A surface made mostly of loops, with aromatic rings lying among acidic side chains, poses a mixed chemical problem. A binder must cover the rings closely without burying polar groups that have no partner. Here the target is a CAP domain-containing protein from Actinomycetes, and the binder is a nanobody. All structures and binding outcomes below come from a prediction model, not from experiment.

Target sequence: MTSLEKQVFDNVNAQRTANGCAALVVDASLQKAAHDYAAEMVRTHNFSHTSASGKSPTDRVKDAGYTRGGVGENIAMGFEGDPNGVVNNATYGWMSSSGHRANILNCGYTRTGVGYDSGNIDPNYADGSWVQVFG

Starting nanobody: QVQLQESGGGLVQAGGSLRLSCAASGNPYYIINMGWYRQAPGKEREFVAAIGLFGRTKYADSVKGRFTISRDNAKNTVYLQMNSLKPEDTAVYYCASIFGKYWGQGTQVTVSS

This is the structural model for those sequences.
């Protein structure tokens, strides 16, 4: 887990504990899946929960060795390398989007992985690729 | 959904200046990264400039040093200041959310020699 990935993880856990959920722990397979997918979205110029090769978040974590069910995923692009902005920006962050917030505050999740890539998903400009997977 | 409305196009002499505006409304998640593209007659649409939420910018080489993109997040408006205009800058200019998911109708810029 890189420094920016850890800062996303810490910001998400702060939101979880403030809202009555247990802090997530890093899972090695979820971490690999999230890290690799952040880079893949840059390489393929594809911003989607479905990869350029047609794989879902469930498929990707299974490919990384994750054997449990019940997977959620948050993705983002932009935010110029700001992990607090990705999670907490009052207008644009994951906590300000109902679908993304629902994943973060799902107390049934216990495991996570976080991915960041500094490259551009949009070849003209996106300035960062962010993934969080939950299990 | 997002709606984008350009303004500020017109006719200008070579060497002159023009400022374009793009007002954005709708879901803020889709307007984090905004940009300008242009299309001259008989050519493909090309990238001009982009700006991120915190003001980081990118420019096409052909406009660096002459054009400046900026944004006012309180108004959800992006601006393109165009200086030292040349006849080859003549085009319809489009405001877009990044990835081109949402486009404005375009505003004509014509630079006479």
């Amino acid at each position: 887990m890189t420094s920016l990935e850890k800062q996303v993880f810490d910001n998400v856990n702060a939101q979880r504990t403030a809202n009555g959920c247990a802090a997530l722990v890093v899972d090695a397979s979820l971490q690999k899946a999230a890290h690799d997918y952040a880079a893949e979205m840059v390489r393929t110029h594809n911003f989607s929960h479905t990869s350029a090769s047609g794989k879902s978040p469930t498929d990707r974590v299974k490919d990384a060795g994750y054997t449990r069910g019940g997977v959620g995923e948050n993705i983002a692009m932009g935010f110029e390398g700001d992990p607090n902005g990705v999670v907490n920006n009052a207008t644009y962050g994951w906590m300000s989007s109902s679908g993304h917030r629902a994943n973060i505050l799902n107390c049934g999740y216990t495991r996570t992985g976080v991915g960041y890539d500094s490259g551009n998903i949009d070849p003209n400009y996106a300035d960062g690729s962010w993934v969080q997977v939950f299990g | 959904q997002v709606q984008l409305q350009e303004s500020g196009g017109g006719l200008v002499q070579a060497g002159g200046s023009l400022r374009l505006s793009c007002a954005a409304s709708g879901n803020p998640y889709y307007i984090i990264n905004m940009g300008w593209y242009r299309q001259a007659p008989g050519k493909e649409r090309e990238f001009v400039a982009a700006i991120g939420l915190f003001g980081r910018t990118k420019y096409a080489d052909s406009v660096k040093g002459r054009f400046t993109i900026s944004r006012d997040n309180a108004k959800n408006t992006v601006y393109l200041q165009m200086n030292s205009l040349k006849p080859e800058d003549t085009a319809v200019y489009y405001c877009a959310s990044i990835f081109g998911k949402y486009w404005g109708q375009g505003t004509q810029v014509t630079v006479s020699s």

Residues are numbered sequentially along each chain, not by an antibody scheme. Each mutant carries one replacement in the nanobody and is compared with the parent, the best design so far.

Problem. Is R56M, in CDR2, predicted to let the binder engage the target more strongly?

Solution. No, less strongly. The parent's R56 lies against target E80, forms a salt bridge with target D127, and hydrogen-bonds through its backbone to target Y125. Methionine is long but uncharged, so the salt bridge is the likely loss. The mutant has no reliable pose, and the parent stays.

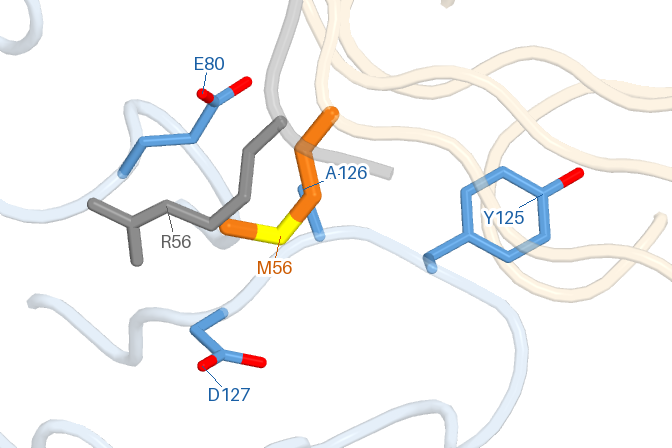
R56M near target E80, Y125 and D127, with the old side chain gray, the new one orange and target residues blue. Each close-up shows one of several predicted models, with close polar atoms joined by dashes; some don't hold up in repeat predictions, and the text doesn't count them.

Problem. Is the CDR2 mutant G52T a stronger predicted binder than the parent?

Solution. No, weaker. Binder G52 only grazes target E80 and Y125, and with threonine the model cannot place the nanobody confidently. A branched side chain may crowd this spot or strain the loop.

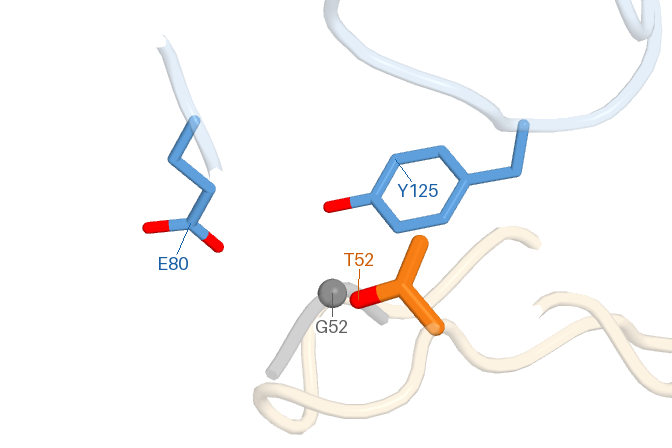
G52T near target E80 and Y125.

Problem. Would adopting I31V, in CDR1, improve predicted binding?

Solution. No, it is a lateral change. Isoleucine and the shorter valine both just brush target Y92. Binder I98 gains a contact with target F47, to no evident benefit, and the parent is kept.

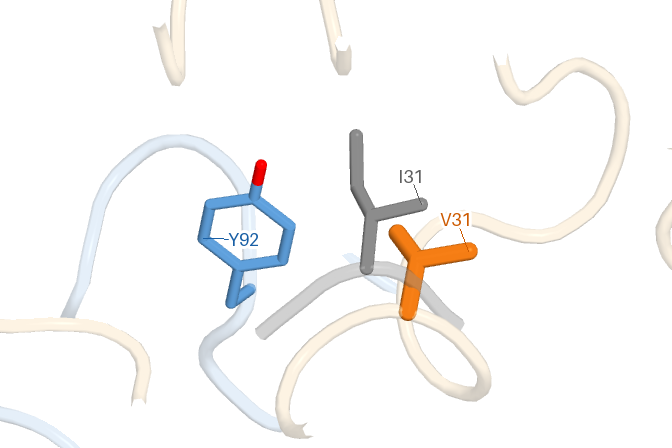
I31V beside target Y92.

Problem. Weaker or stronger in the model: the binder with G52F?

Solution. Weaker. Phenylalanine could in principle turn glycine's faint contact with target Y125 into ring packing, but no dependable pose emerges. As with threonine, there may be too little room.

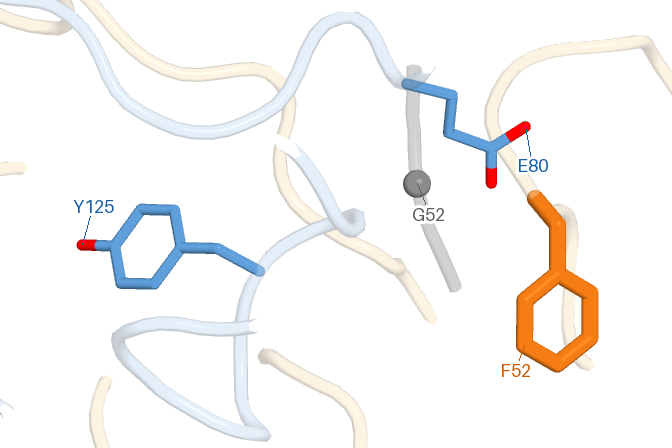
G52F near target E80 and Y125.

Problem. After R56D, does predicted binding go down?

Solution. Yes, it goes down. Aspartate puts a negative charge where arginine sits among the target's acidic E80 and D127. Losing the salt bridge, perhaps with added repulsion, is a plausible cause, though the mutant's placement is uncertain.

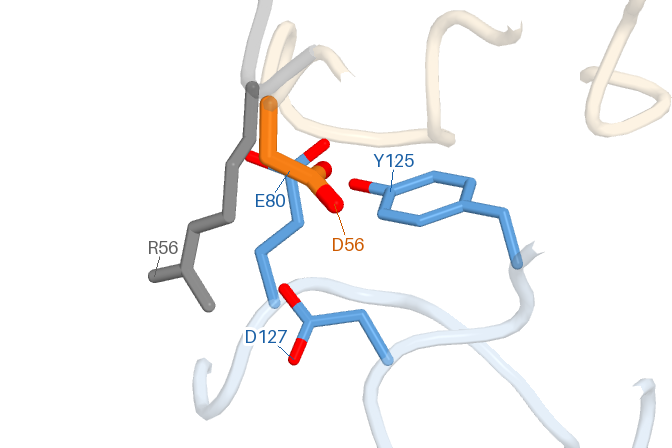
R56D laid onto the parent's pose, near target E80, Y125 and D127.

Problem. Can R56W be made without an expected loss of binding?

Solution. No, predicted binding drops sharply, and no trustworthy pose remains. Like methionine and aspartate, tryptophan lacks the positive charge that pairs with target D127. Its rigid bulk may explain the larger penalty.

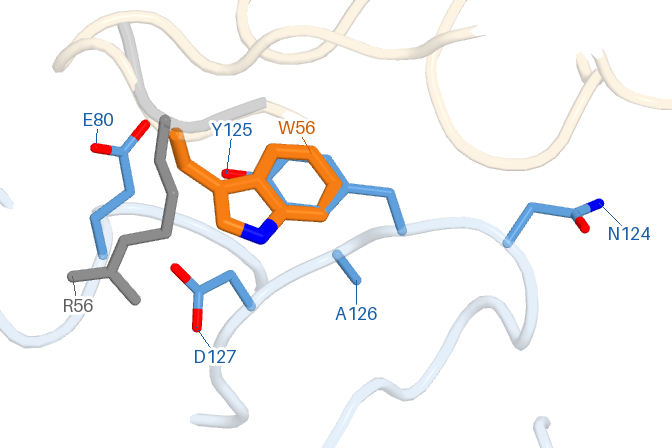
R56W laid onto the parent's pose, near target E80, Y125 and D127.

Problem. Will P28W, in CDR1, tighten the modelled grip on the target?

Solution. No, it loosens it. The parent's P28 rests on target T91 and Y92. Tryptophan offers more surface but gives up proline's compact, backbone-restraining ring, and the model finds no convincing arrangement for it.

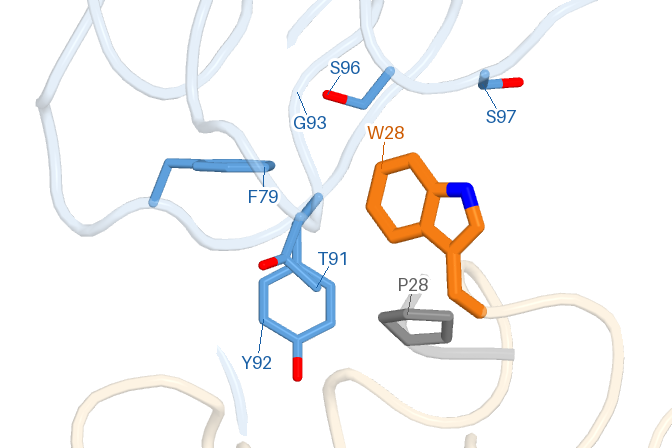
P28W near target F79, T91 and Y92.

Problem. Is P28T computed to bind more strongly than the parent?

Solution. No, more weakly, again without a settled pose. Threonine is close to proline in size, so bulk alone cannot explain both results. Proline's shape or rigidity probably helps seat the loop on target T91 and Y92.

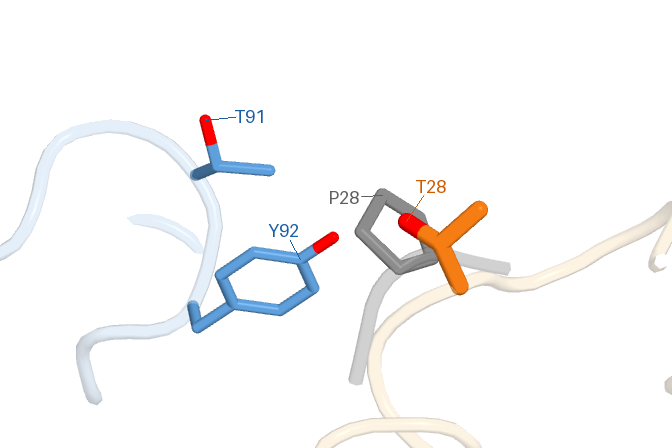
P28T beside target T91 and Y92.

Problem. Would taking F99K, in CDR3, be a predicted improvement?

Solution. No, a setback. Binder F99 nestles against target F47, I121 and D122, and its backbone hydrogen-bonds to D122. Lysine might pair with that aspartate, but the mutant is not placed reliably, suggesting that the nonpolar ring matters more.

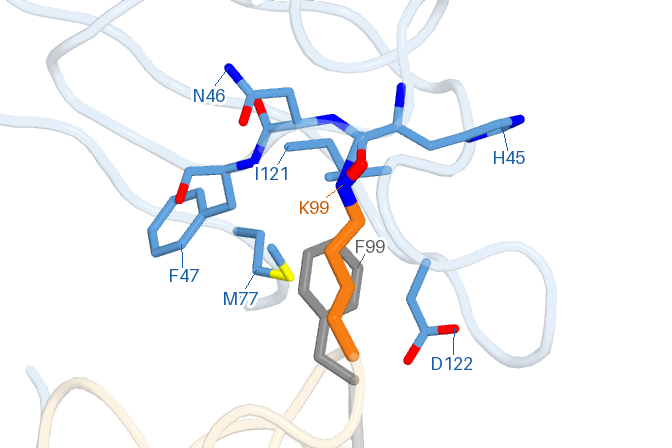
F99K near target F47, M77, I121 and D122.

Problem. Is the binder with N33W, in CDR1, expected to be weaker or stronger?

Solution. Weaker. The small binder N33 sits against target Y125, whereas the tryptophan mutant has no clear binding position. The larger side chain may not fit.

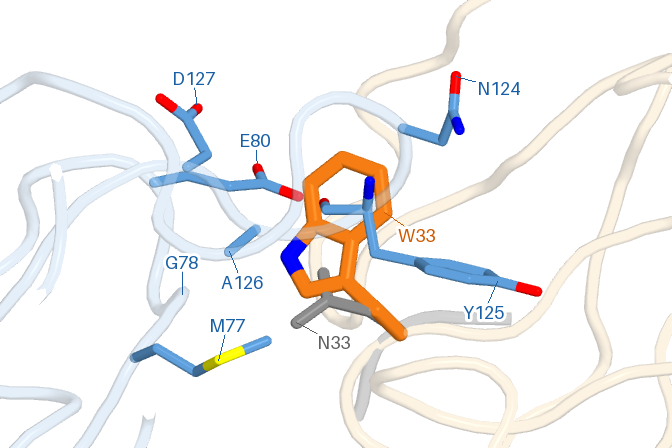
N33W near target M77, G78, Y125 and A126.

Problem. Does computed binding fall with G52H?

Solution. Yes, it falls, and the pose is again unresolved. Branched, nonpolar aromatic and polar aromatic replacements all do worse than glycine beside target E80 and Y125. The position seems to need glycine's small size or backbone freedom.

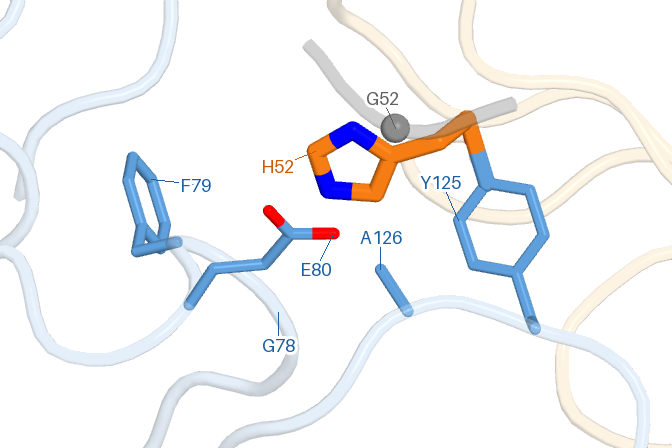
G52H near target F79, E80 and Y125.

Problem. Is I32L, in CDR1, safe for predicted binding?

Solution. No, binding likely drops. Binder I32 presses on the rings of target F79 and Y92. Leucine has the same atoms but branches farther from the backbone, and it yields no secure pose. Shape, beyond hydrophobicity, appears to count here.

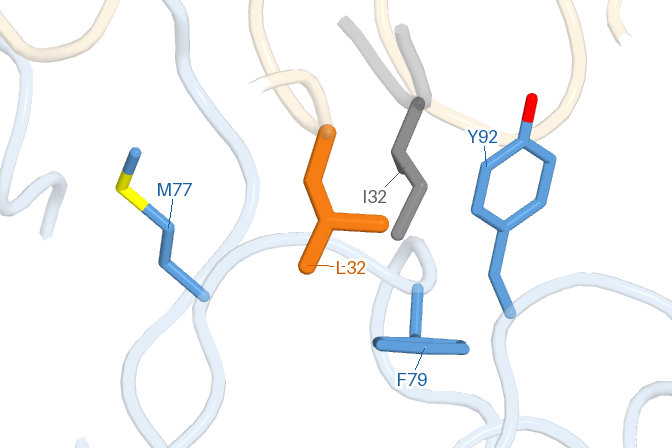
I32L beside target M77, F79 and Y92.

Problem. Is F54Y, in CDR2, predicted to make the binder hold the target more strongly?

Solution. Yes, more strongly. Tyrosine keeps phenylalanine's packing on target F79, E80 and D82, along with the backbone hydrogen bond to E80. It also adds a hydrogen bond to D82, the likely source of the gain, since a hydroxyl suits a carboxylate. This mutant becomes the parent.

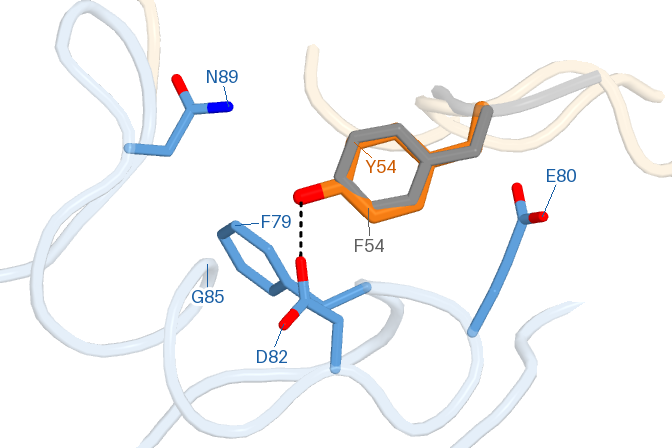
F54Y beside target F79, E80 and D82.

Problem. Is G55N, in CDR2, a stronger modelled binder than the parent?

Solution. No, weaker. Both residues make only marginal contact with target E80, but other contacts shift. Binder R56 loses a backbone hydrogen bond that it makes to E80 in this parent. Binder F99 leaves target F47 and M77, while binder I98 reaches that F47. Asparagine may disturb the loop and so the seating of the nanobody. The parent stays.

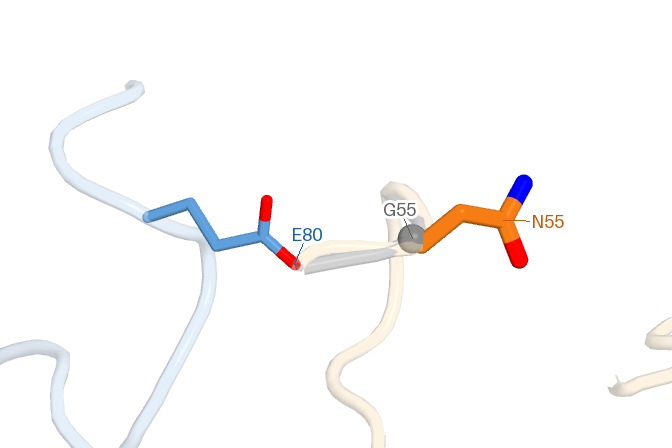
G55N beside target E80.

Problem. Would switching to N33K improve the design's predicted binding?

Solution. No, it is a large setback, with no credible pose. In this parent, binder N33 lightly touches target G78, Y125 and A126. Lysine, like tryptophan, may overfill the space, and burying its charge could add to the cost.

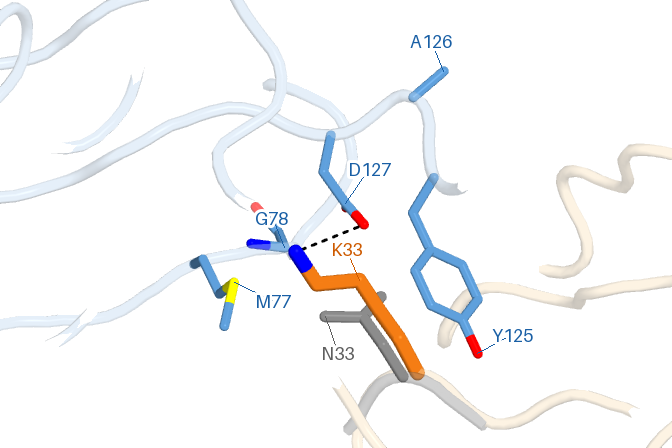
N33K near target G78, Y125 and A126.

Problem. Weaker or stronger by prediction: the binder with I31L?

Solution. Stronger. Leucine only skims target Y92, just as isoleucine does, so the contacts do not explain the gain. This mutant, which also carries F54Y, becomes the parent.

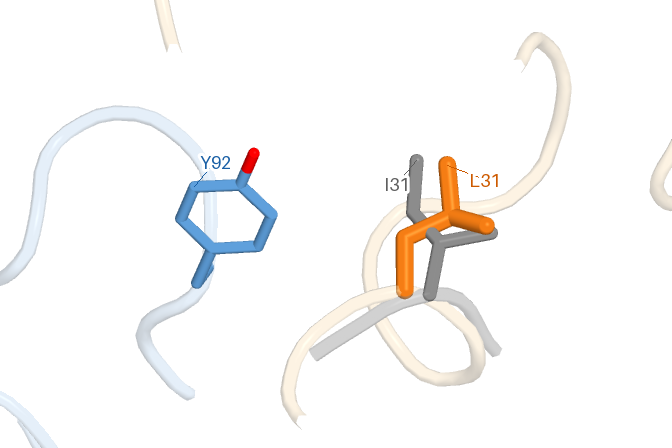
I31L beside target Y92.

Problem. After L31V, does expected binding decline?

Solution. Yes, it declines, although the glancing contact with target Y92 persists. Valine earlier matches isoleucine, and both trail leucine. Both branch next to the backbone, which might suit this loop less well, but that is conjecture. Binder L31 is kept.

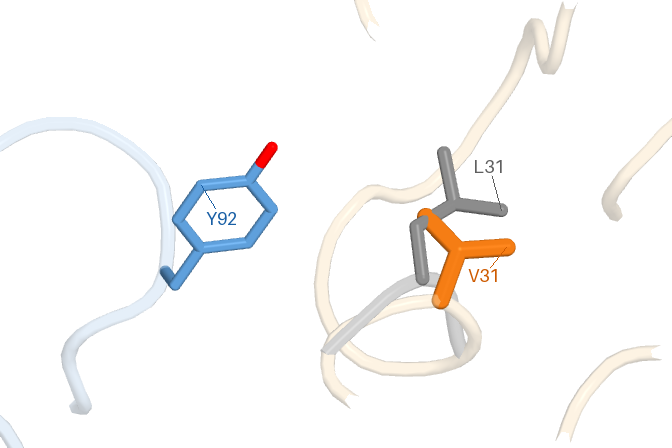
L31V beside target Y92.

The best design is therefore I31L/F54Y. It is predicted to bind far better than the starting nanobody, with moderate confidence in its modelled interface.

Final nanobody: QVQLQESGGGLVQAGGSLRLSCAASGNPYYLINMGWYRQAPGKEREFVAAIGLYGRTKYADSVKGRFTISRDNAKNTVYLQMNSLKPEDTAVYYCASIFGKYWGQGTQVTVSS

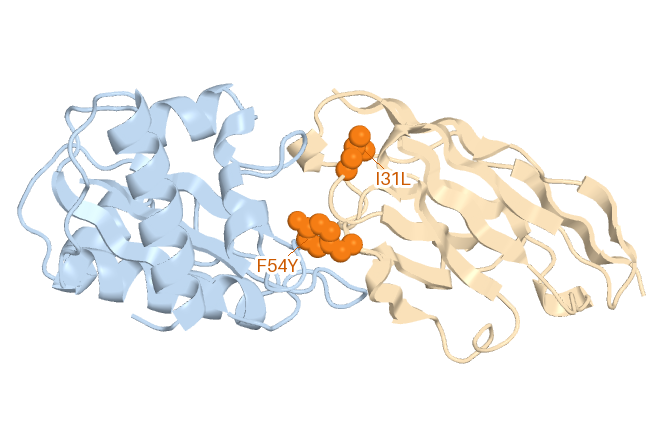
The final complex, with the target pale blue, the binder pale orange and the side chains that differ from the start as orange spheres.

For this target, the predictions favor close-fitting nonpolar side chains over the rings and matched partners for the acids. Binder P28 covers target T91 and Y92, binder I32 and L53 cover target F79 and Y92, and binder F99 covers target F47, M77 and I121. Tyrosine at binder position 54 combines packing with a hydrogen bond to target D82, and arginine at 56 supplies a positive charge for target D127. Leucine is preferred at 31, for reasons the contacts leave open.

Other interface residues are, like L53, untested. Binder Y29 hydrogen-bonds to the backbone of target I75, while binder Y37, F47, A50 and K58 hold the target loop from P123 to Y125.

The predictions argue against adding side chains at binder G52 or G55, enlarging N33, removing the charge of R56, trading the ring of F99 for a charge, or altering the shapes of P28 and I32.